# Mutations at a Binder Interface: A Psychromonas Repressor Protein

The target is a repressor protein from an unclassified Psychromonas, possibly only one domain of it.

Target sequence: MLSIQIFEPSMCCSSGICGADIDPLLLAFSADVKWLSTQNITLERFNLAQQALDFAQTSNVSSFLEKHGVEGLPVLLVNTEIVLKGRYPTRQELASWCALTCSSSEVISPVKSSCCGA

Starting binder, the first parent: DKDDEILIKLIIILIANAASKSSPEREIKLILRIILRAYRRNGGNARLLRRIIRELRRIKRRNKGGPRIIFIIIRKLERVLEKIIRKSRRKRKK

A model of the two together, with the target as the first chain:
Amino acid sequence: MLSIQIFEPSMCCSSGICGADIDPLLLAFSADVKWLSTQNITLERFNLAQQALDFAQTSNVSSFLEKHGVEGLPVLLVNTEIVLKGRYPTRQELASWCALTCSSSEVISPVKSSCCGA
Amino acid sequence: DKDDEILIKLIIILIANAASKSSPEREIKLILRIILRAYRRNGGNARLLRRIIRELRRIKRRNKGGPRIIFIIIRKLERVLEKIIRKSRRKRKK
């Protein structure tokens, strides 16, 4: 079974709306998480302020924090291995790690219908 | 317990990372939020707070005073613990 998890820095909320500014990449990522859900793939999101125990229980994440600090977040894990550090993934990266057959550059260039839809 | 032990290790990691910063206000707020959230989830049991304070004091002694962040966190947690003790005494009187 595929395990995909992201450990995020402390933010006001996981939707990407915090403080005075909205980060468009966080909004896009939240939409991508919903898209994965429609593919029967649950991406687990852990916020350091709200799910600290999950960070502590995941040894490679706590070791990462010890070495790189909070500034190194977010980190994304696929099957318990860190595959991305310091930024949020694109939909194409998520599709690749999740072994989804849709590749937007190969299948939907230019405007073809695909499972990766944009 | 086992979850408390693991959480305390994370708190120490976060403190060590914050200690290198000249202005660690965000890190202090984060650490306190984590501690107080865990305290509330355990039904308000002072045991966790006492254990964290004890561990931070031990770190402070080893480092001959330690980083300023440790002093701030200990003081804040001691105030919380004092309020918990006062509420316990008032409940017993009633």

Every effect reported here is judged from an interface score computed with a structure prediction model; the structures are predicted too, and nothing has been measured.

1. Helix 1 of the binder carries I6, and helix 2 carries R33 and R41. Do I6A, R33E and R41Q, made together, compromise binding relative to the parent?

Prediction: No, the triple mutant is an improvement, and it becomes the new parent. In the old parent, I6 packs against the target's A56 and Q57. A6 is much smaller and keeps only A56. R33 and R41 sit at the edge of the interface, lightly touching the target's A49 and Q50, and E33 and Q41 do the same. The mutations swap a large greasy side chain for a small one and remove two positive charges, but the contacts don't show why that helps, and the three effects can't be separated.

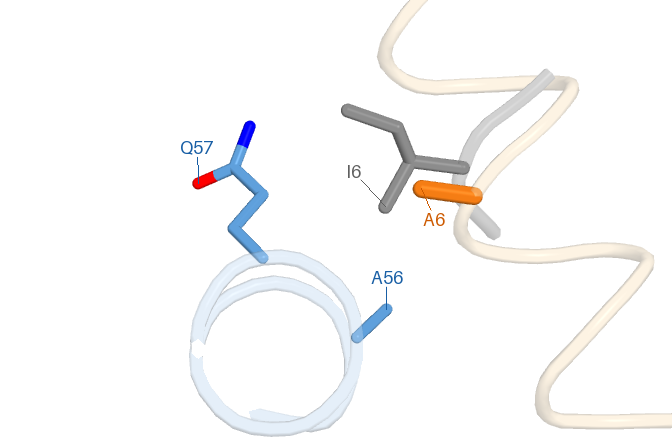
Close-up of I6A with the target's A56 and Q57; the old side chain is gray, the new one orange and the target's residues blue. In every panel, a dashed line is a polar contact in that particular model; the text goes by what most predictions agree on, which may be fewer bonds.

2. L7 and L14 both lie on the binder's helix 1, and E33 is on helix 2. Does the L7G, L14A, E33Q variant represent an improvement in binding to the target?

Prediction: No, a large regression, so the parent stays. In the parent, L7 packs on the target's A52, L14 lightly touches L48 and V70, and E33 grazes A49. With the mutations in place, the model no longer settles on a reliable way of docking the two proteins, so no new contacts can be read. A likely reason is the loss of greasy surface: glycine has no side chain to offer A52, and alanine is far smaller than leucine. E33Q changes at the same time, so its share is unknown.

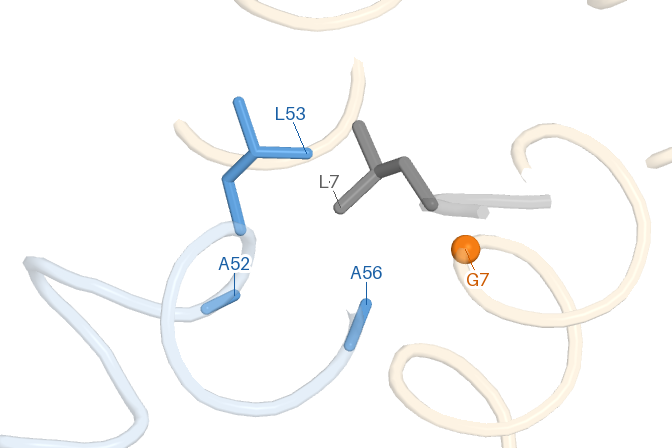
Close-up of L7G with the target's A52, L53 and A56.

3. Two helix 1 positions and one on helix 2 change next. Would L10T, L14V and R37A be a gain or a loss for binding to the target?

Prediction: A loss, and a large one; the parent is kept. The parent's L10 packs on the target's A52 and A56, while T10 only skims them and L48. V14 does pack on V70, where L14 made light contact. R37 loses both its H-bond to the backbone of A49 and its packing on Q50, since alanine has no polar group to offer. Elsewhere, E33 now packs on A49 and Q41 H-bonds to the backbone of Q50, but these gains don't rescue the design. The weaker greasy contact at position 10 may contribute, though three mutations share the result.

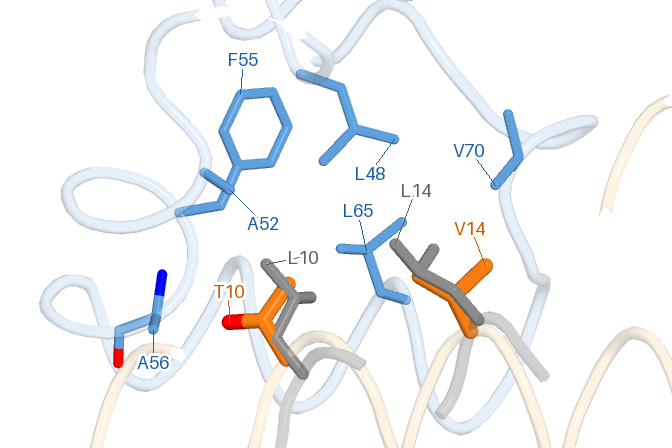
Close-up of L10T and L14V with the target's L48, A52, F55, A56, L65 and V70.

4. D3 stands near the start of the binder's helix 1, I13 is further along it, and R26 is on helix 2. Do D3F, I13H and R26I together compromise binding relative to the parent?

Prediction: Yes, they compromise it badly, and none is carried forward. D3 packs on the target's L53 and H-bonds to Q57; F3 packs on Q57 instead, without the H-bond. I13 packs on L65 and E66, but H13 keeps only E66. Position 26 has no steady contact before or after. Histidine is more polar than isoleucine and so probably a poorer partner for the greasy L65, but the harm can't be pinned on one mutation.

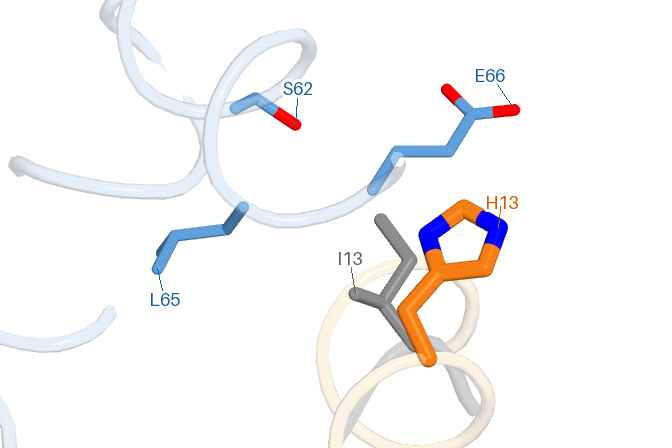
Close-up of I13H with the target's S62, L65 and E66.

5. L7 and L10 are neighbors, one turn apart on helix 1. Does the L7H, L10A, R26I variant represent an improvement in binding to the target?

Prediction: No, a large regression, and the parent is unchanged. The whole binder shifts on the target. H7 packs on L53 rather than A52, and A10 keeps A52 but loses A56. I26 merely grazes S14. The shift brings K9 onto A56 and L14 onto L48 and A52, while D3 loses both L53 and Q57 and A6 loses A56. Replacing two leucines with a polar ring and a small methyl group plausibly weakens the greasy contact that holds helix 1 in place. R26I is mixed in as well.

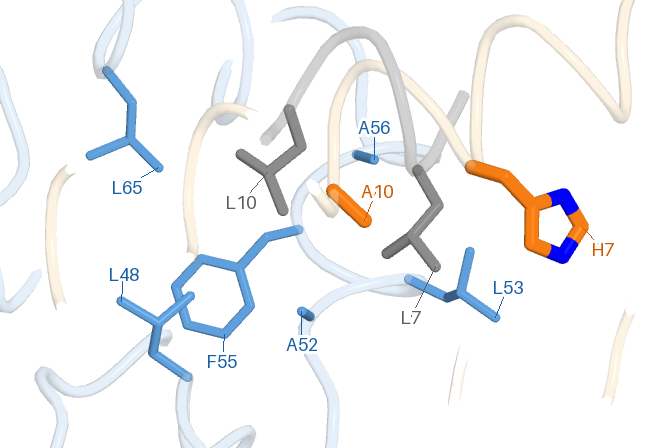
Close-up of L10A and L7H with the target's L48, A52, L53, F55, A56 and L65.

6. Would D3L, L10M and R37K be a gain or a loss for binding to the target?

Prediction: A loss, again large, so the parent stays. The contacts alone look respectable. L3 packs on the target's L53 and Q57, though the H-bond to Q57 is gone. M10 gives up A52 but keeps A56 and adds F55, S62 and L65. K37 packs on Q50 and H-bonds to it, in place of R37's H-bond to the backbone of A49. The contacts therefore don't explain the size of the drop, and more neighbors around position 10 evidently don't guarantee a better prediction.

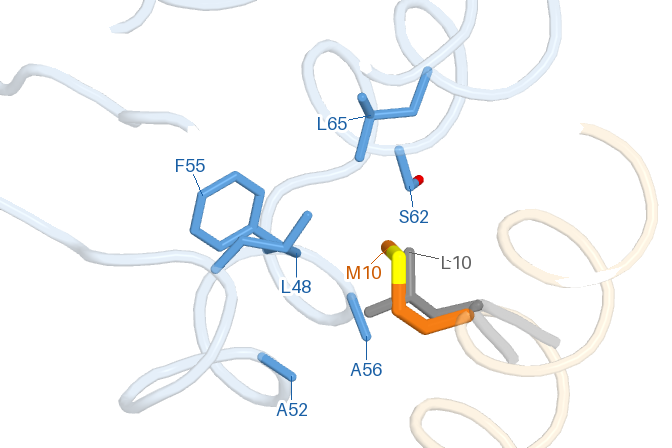
Close-up of L10M with the target's L48, A52, F55, A56, S62 and L65.

7. L14 is on helix 1, K21 in the loop that follows, and R26 on helix 2. Do L14F, K21N and R26W compromise binding relative to the parent?

Prediction: Yes, severely, and the parent is retained. F14 packs on the target's L48, L65 and V70, where L14 made only light contact. W26 packs on V70, having replaced a residue with no steady contact, and N17 gains an H-bond to the backbone of L65. Against this, K21 forms a salt bridge with E71, and N21 just brushes it. Losing that pairing of opposite charges may be part of the cost, but the two large aromatic side chains arrive in the same step and could matter as much.

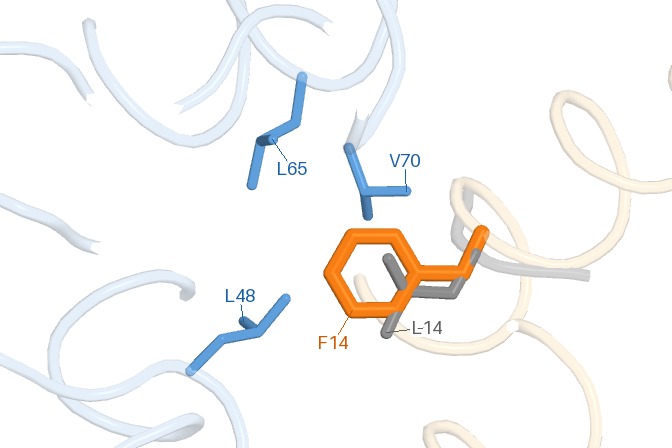
Close-up of L14F with the target's L48, L65 and V70.

8. A16 is on helix 1, S22 in the loop, and R37 on helix 2. Does the A16R, S22K, R37N variant represent an improvement in binding to the target?

Prediction: Yes, an improvement, and all three mutations enter the new parent. A16 has no steady contact with the target, whereas R16 forms a salt bridge with E66. Position 22 touches nothing steadily before or after. N37 keeps the H-bond to the backbone of A49 that R37 made, but drops the packing on Q50. Q41 now H-bonds to the backbone of Q50. The new pairing of opposite charges at R16 and E66 is a reasonable candidate for the gain, though no variant tests it alone.

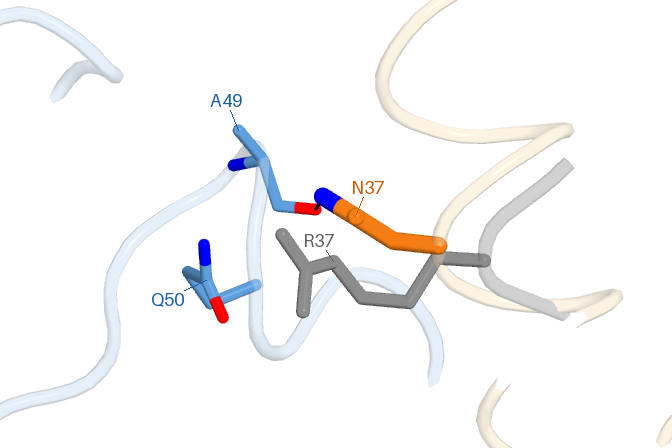
Close-up of R37N with the target's A49 and Q50.

9. Would D3R, N17L and K83R be a gain or a loss for binding to the target?

Prediction: Neither one; the variant roughly ties with the parent, which stays. R3 still packs on the target's L53 but loses the H-bond to Q57. In the parent, N17 H-bonds to the backbone of L65; L17 can't, and packs on G69 instead. I13 also loses its packing on L65. K83, on helix 4, has no steady contact in either form. Here a polar contact is exchanged for a greasy one, which may be why the total hardly moves.

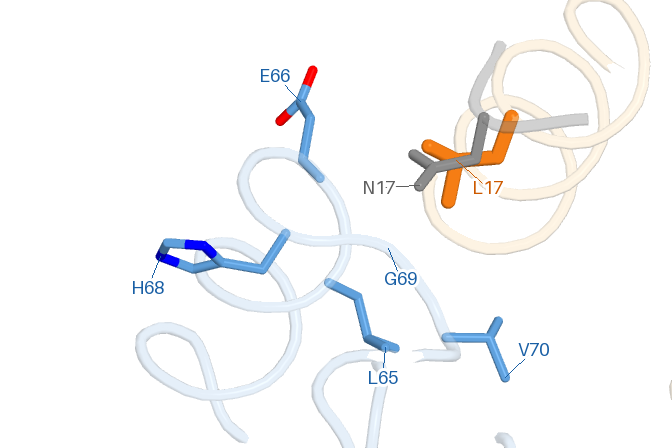
Close-up of N17L with the target's L65, E66, H68, G69 and V70.

10. E27 and K29 are on helix 2, and K83 is on helix 4. Do E27M, K29R and K83R compromise binding relative to the parent?

Prediction: No, they match it, and the parent is kept. E27 sits close to the target's E71, a negative charge facing another. M27 removes that clash and packs on V70. The other two mutations swap one positive side chain for another, away from any steady contact. Relieving the repulsion would be expected to help, yet no gain is predicted; the contacts don't say why.

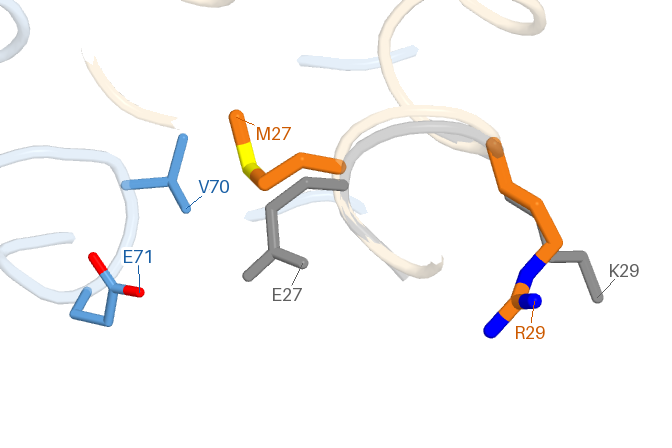
Close-up of E27M and K29R with the target's V70 and E71.

11. Does the N17L, E27M, I35A variant represent an improvement in binding to the target?

Prediction: No; predicted binding is neither better nor worse, and the parent stays. L17 again packs on the target's G69 in place of N17's H-bond to the backbone of L65, and M27 again packs on V70. I35, on helix 2, has no steady contact, and neither does A35. I34 picks up A49, while I13 loses L65. The gains and losses may simply offset each other.

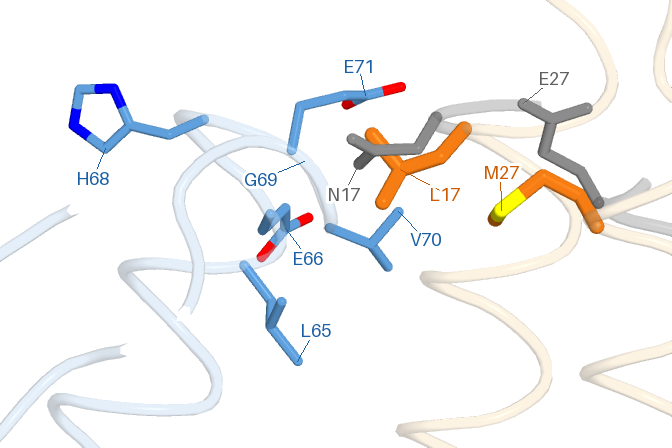
Close-up of N17L and E27M with the target's L65, E66, H68, G69, V70 and E71.

12. I34 is on helix 2, and G44 is in the loop after it. Would D3R, I34V and G44R be a gain or a loss for binding to the target?

Prediction: Neither one, so the parent remains. R3 holds on to the target's L53 without the H-bond to Q57, as in step 9. I34 packs on L48 and A52; V34, slightly smaller, keeps only A52. Position 44 makes no steady contact. Valine is still greasy and branched like isoleucine, which probably explains why the change is tolerated.

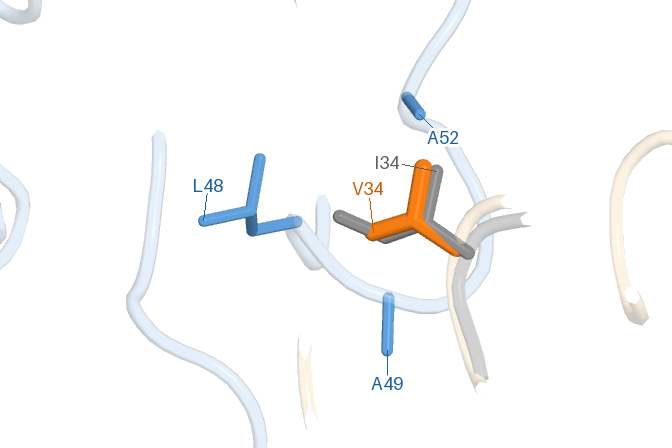
Close-up of I34V with the target's L48, A49 and A52.

13. Do A6E, I13L and E33D compromise binding relative to the parent?

Prediction: No, the variant matches it, and the parent is kept. A6 packs on the target's A56, while E6 H-bonds to Q57 instead. L13 packs on L65 and E66 exactly as I13 does, which fits two greasy side chains of equal size. E33 packs on A49, but the shorter D33 only grazes it.

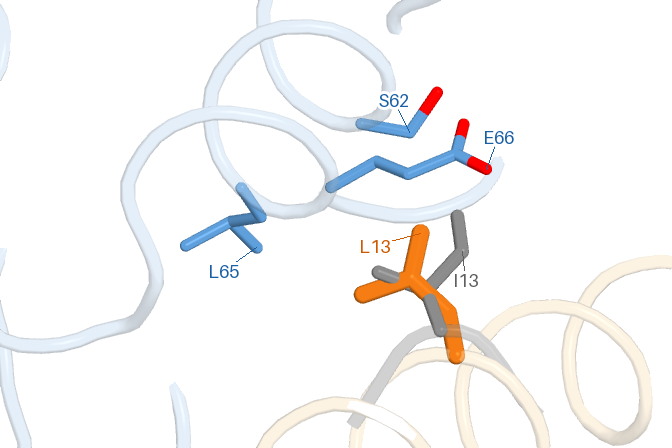
Close-up of I13L with the target's S62, L65 and E66.

14. Does the D3Q, L10Y, N37F variant represent an improvement in binding to the target?

Prediction: No, a large regression, and the parent stays. Y10 looks busy: it packs on the target's L48, A52, F55, A56 and L65 and H-bonds to the backbone of L48. Q3 keeps L53 but not the H-bond to Q57. F37 packs on Q50 and loses N37's H-bond to the backbone of A49. I34 gains A49, but A6 loses A56, L7 loses A52 and L30 loses A49. The bulk of tyrosine may push these neighbors out of place, though N37F could contribute too.

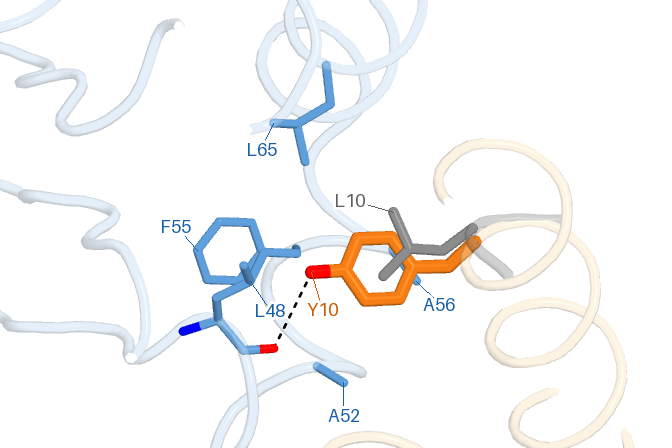
Close-up of L10Y with the target's L48, A52, F55, A56 and L65.

15. Would L14F, I34Y and N37G be a gain or a loss for binding to the target?

Prediction: A loss, plain but not among the largest, so the parent is unchanged. F14 packs on the target's L65 and V70. Y34 keeps L48 and A52 and adds an H-bond to the backbone of A52. G37 has no side chain, so the H-bond to the backbone of A49 disappears. Around them, D3 loses L53, L7 trades A52 for L53 and A56, and L10 trades A52 for F55. The larger aromatic side chains may disturb the fit of helix 1.

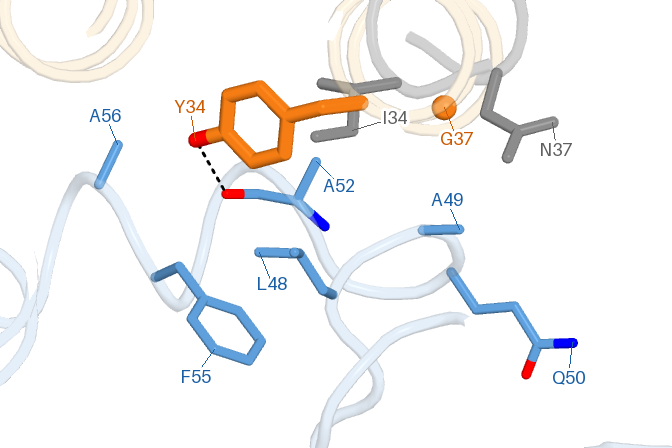
Close-up of I34Y and N37G with the target's L48, A49, Q50, A52, F55 and A56.

16. L30 is on helix 2, facing the target's L48 and A49. Do L7N, L10M and L30V compromise binding relative to the parent?

Prediction: Yes, by a large margin, and none is kept. N7 only skims A52 and L53, where L7 packs on A52. M10 packs on L48, A52, F55, A56 and L65, more partners than L10 has. V30 keeps L48 and swaps A49 for S10. K9 and N17 gain H-bonds to the backbones of A56 and E66, while D3 loses its H-bond to Q57 and A6 moves from A56 to L53. Polar asparagine is probably a poor substitute for leucine beside A52, but the three changes aren't separated.

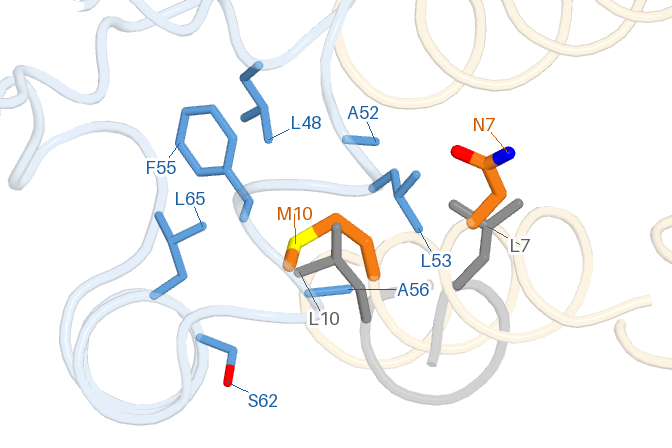
Close-up of L10M and L7N with the target's A52, L53, F55, A56, S62 and L65, plus L48.

The best design overall is the parent set in step 8: the starting binder with I6A, A16R, S22K, R33E, R37N and R41Q. It is predicted to bind better than the start.

Final binder: DKDDEALIKLIIILIRNAASKKSPEREIKLILEIILNAYRQNGGNARLLRRIIRELRRIKRRNKGGPRIIFIIIRKLERVLEKIIRKSRRKRKK

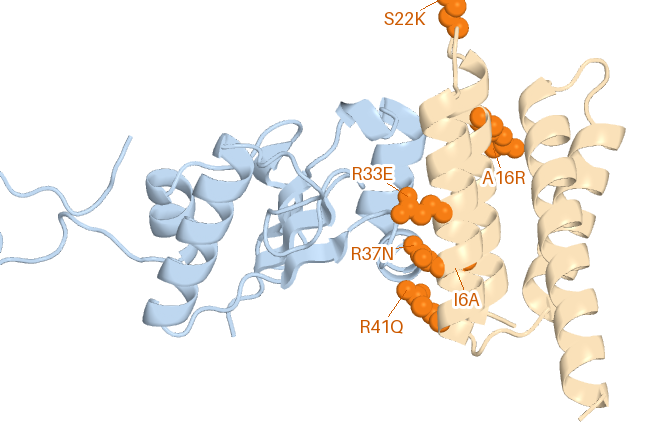
The whole final complex, target pale blue and binder pale orange, with the side chains that differ from the start as orange spheres.

**What this target wants from a binder**

The predictions favor a greasy stripe on helix 1 laid against the target's A52, A56 and L65. Leucine is the safest choice at positions 7 and 10: every variant containing a replacement there falls far behind, whether the new side chain is smaller, more polar or larger. Each came with other mutations, so the evidence is consistent but not isolated. Position 13 accepts isoleucine or leucine, while histidine appears only in a losing set. Position 14 is best left as leucine, with the same caution.

On helix 2, I34 and L30 supply greasy contact to L48 and its neighbors. Valine is tolerated at 34, but appears at 30 only in a losing set. At 37, asparagine, which H-bonds to the backbone of A49, belongs to the best design; alanine, lysine, phenylalanine and glycine all occur in losing sets.

Charge matters around E66 and E71, where positive side chains such as R16 and K21 can form salt bridges. Other positions are more forgiving: 3 accepts arginine, 6 accepts alanine or glutamate, 17 accepts asparagine or leucine, and 27 accepts glutamate or methionine, all without a predicted penalty in at least one set.

The main thing to avoid is judging a mutation by how many residues it touches. Methionine and tyrosine at position 10 reach more of the target than leucine does, yet the variants carrying them are predicted to bind far worse.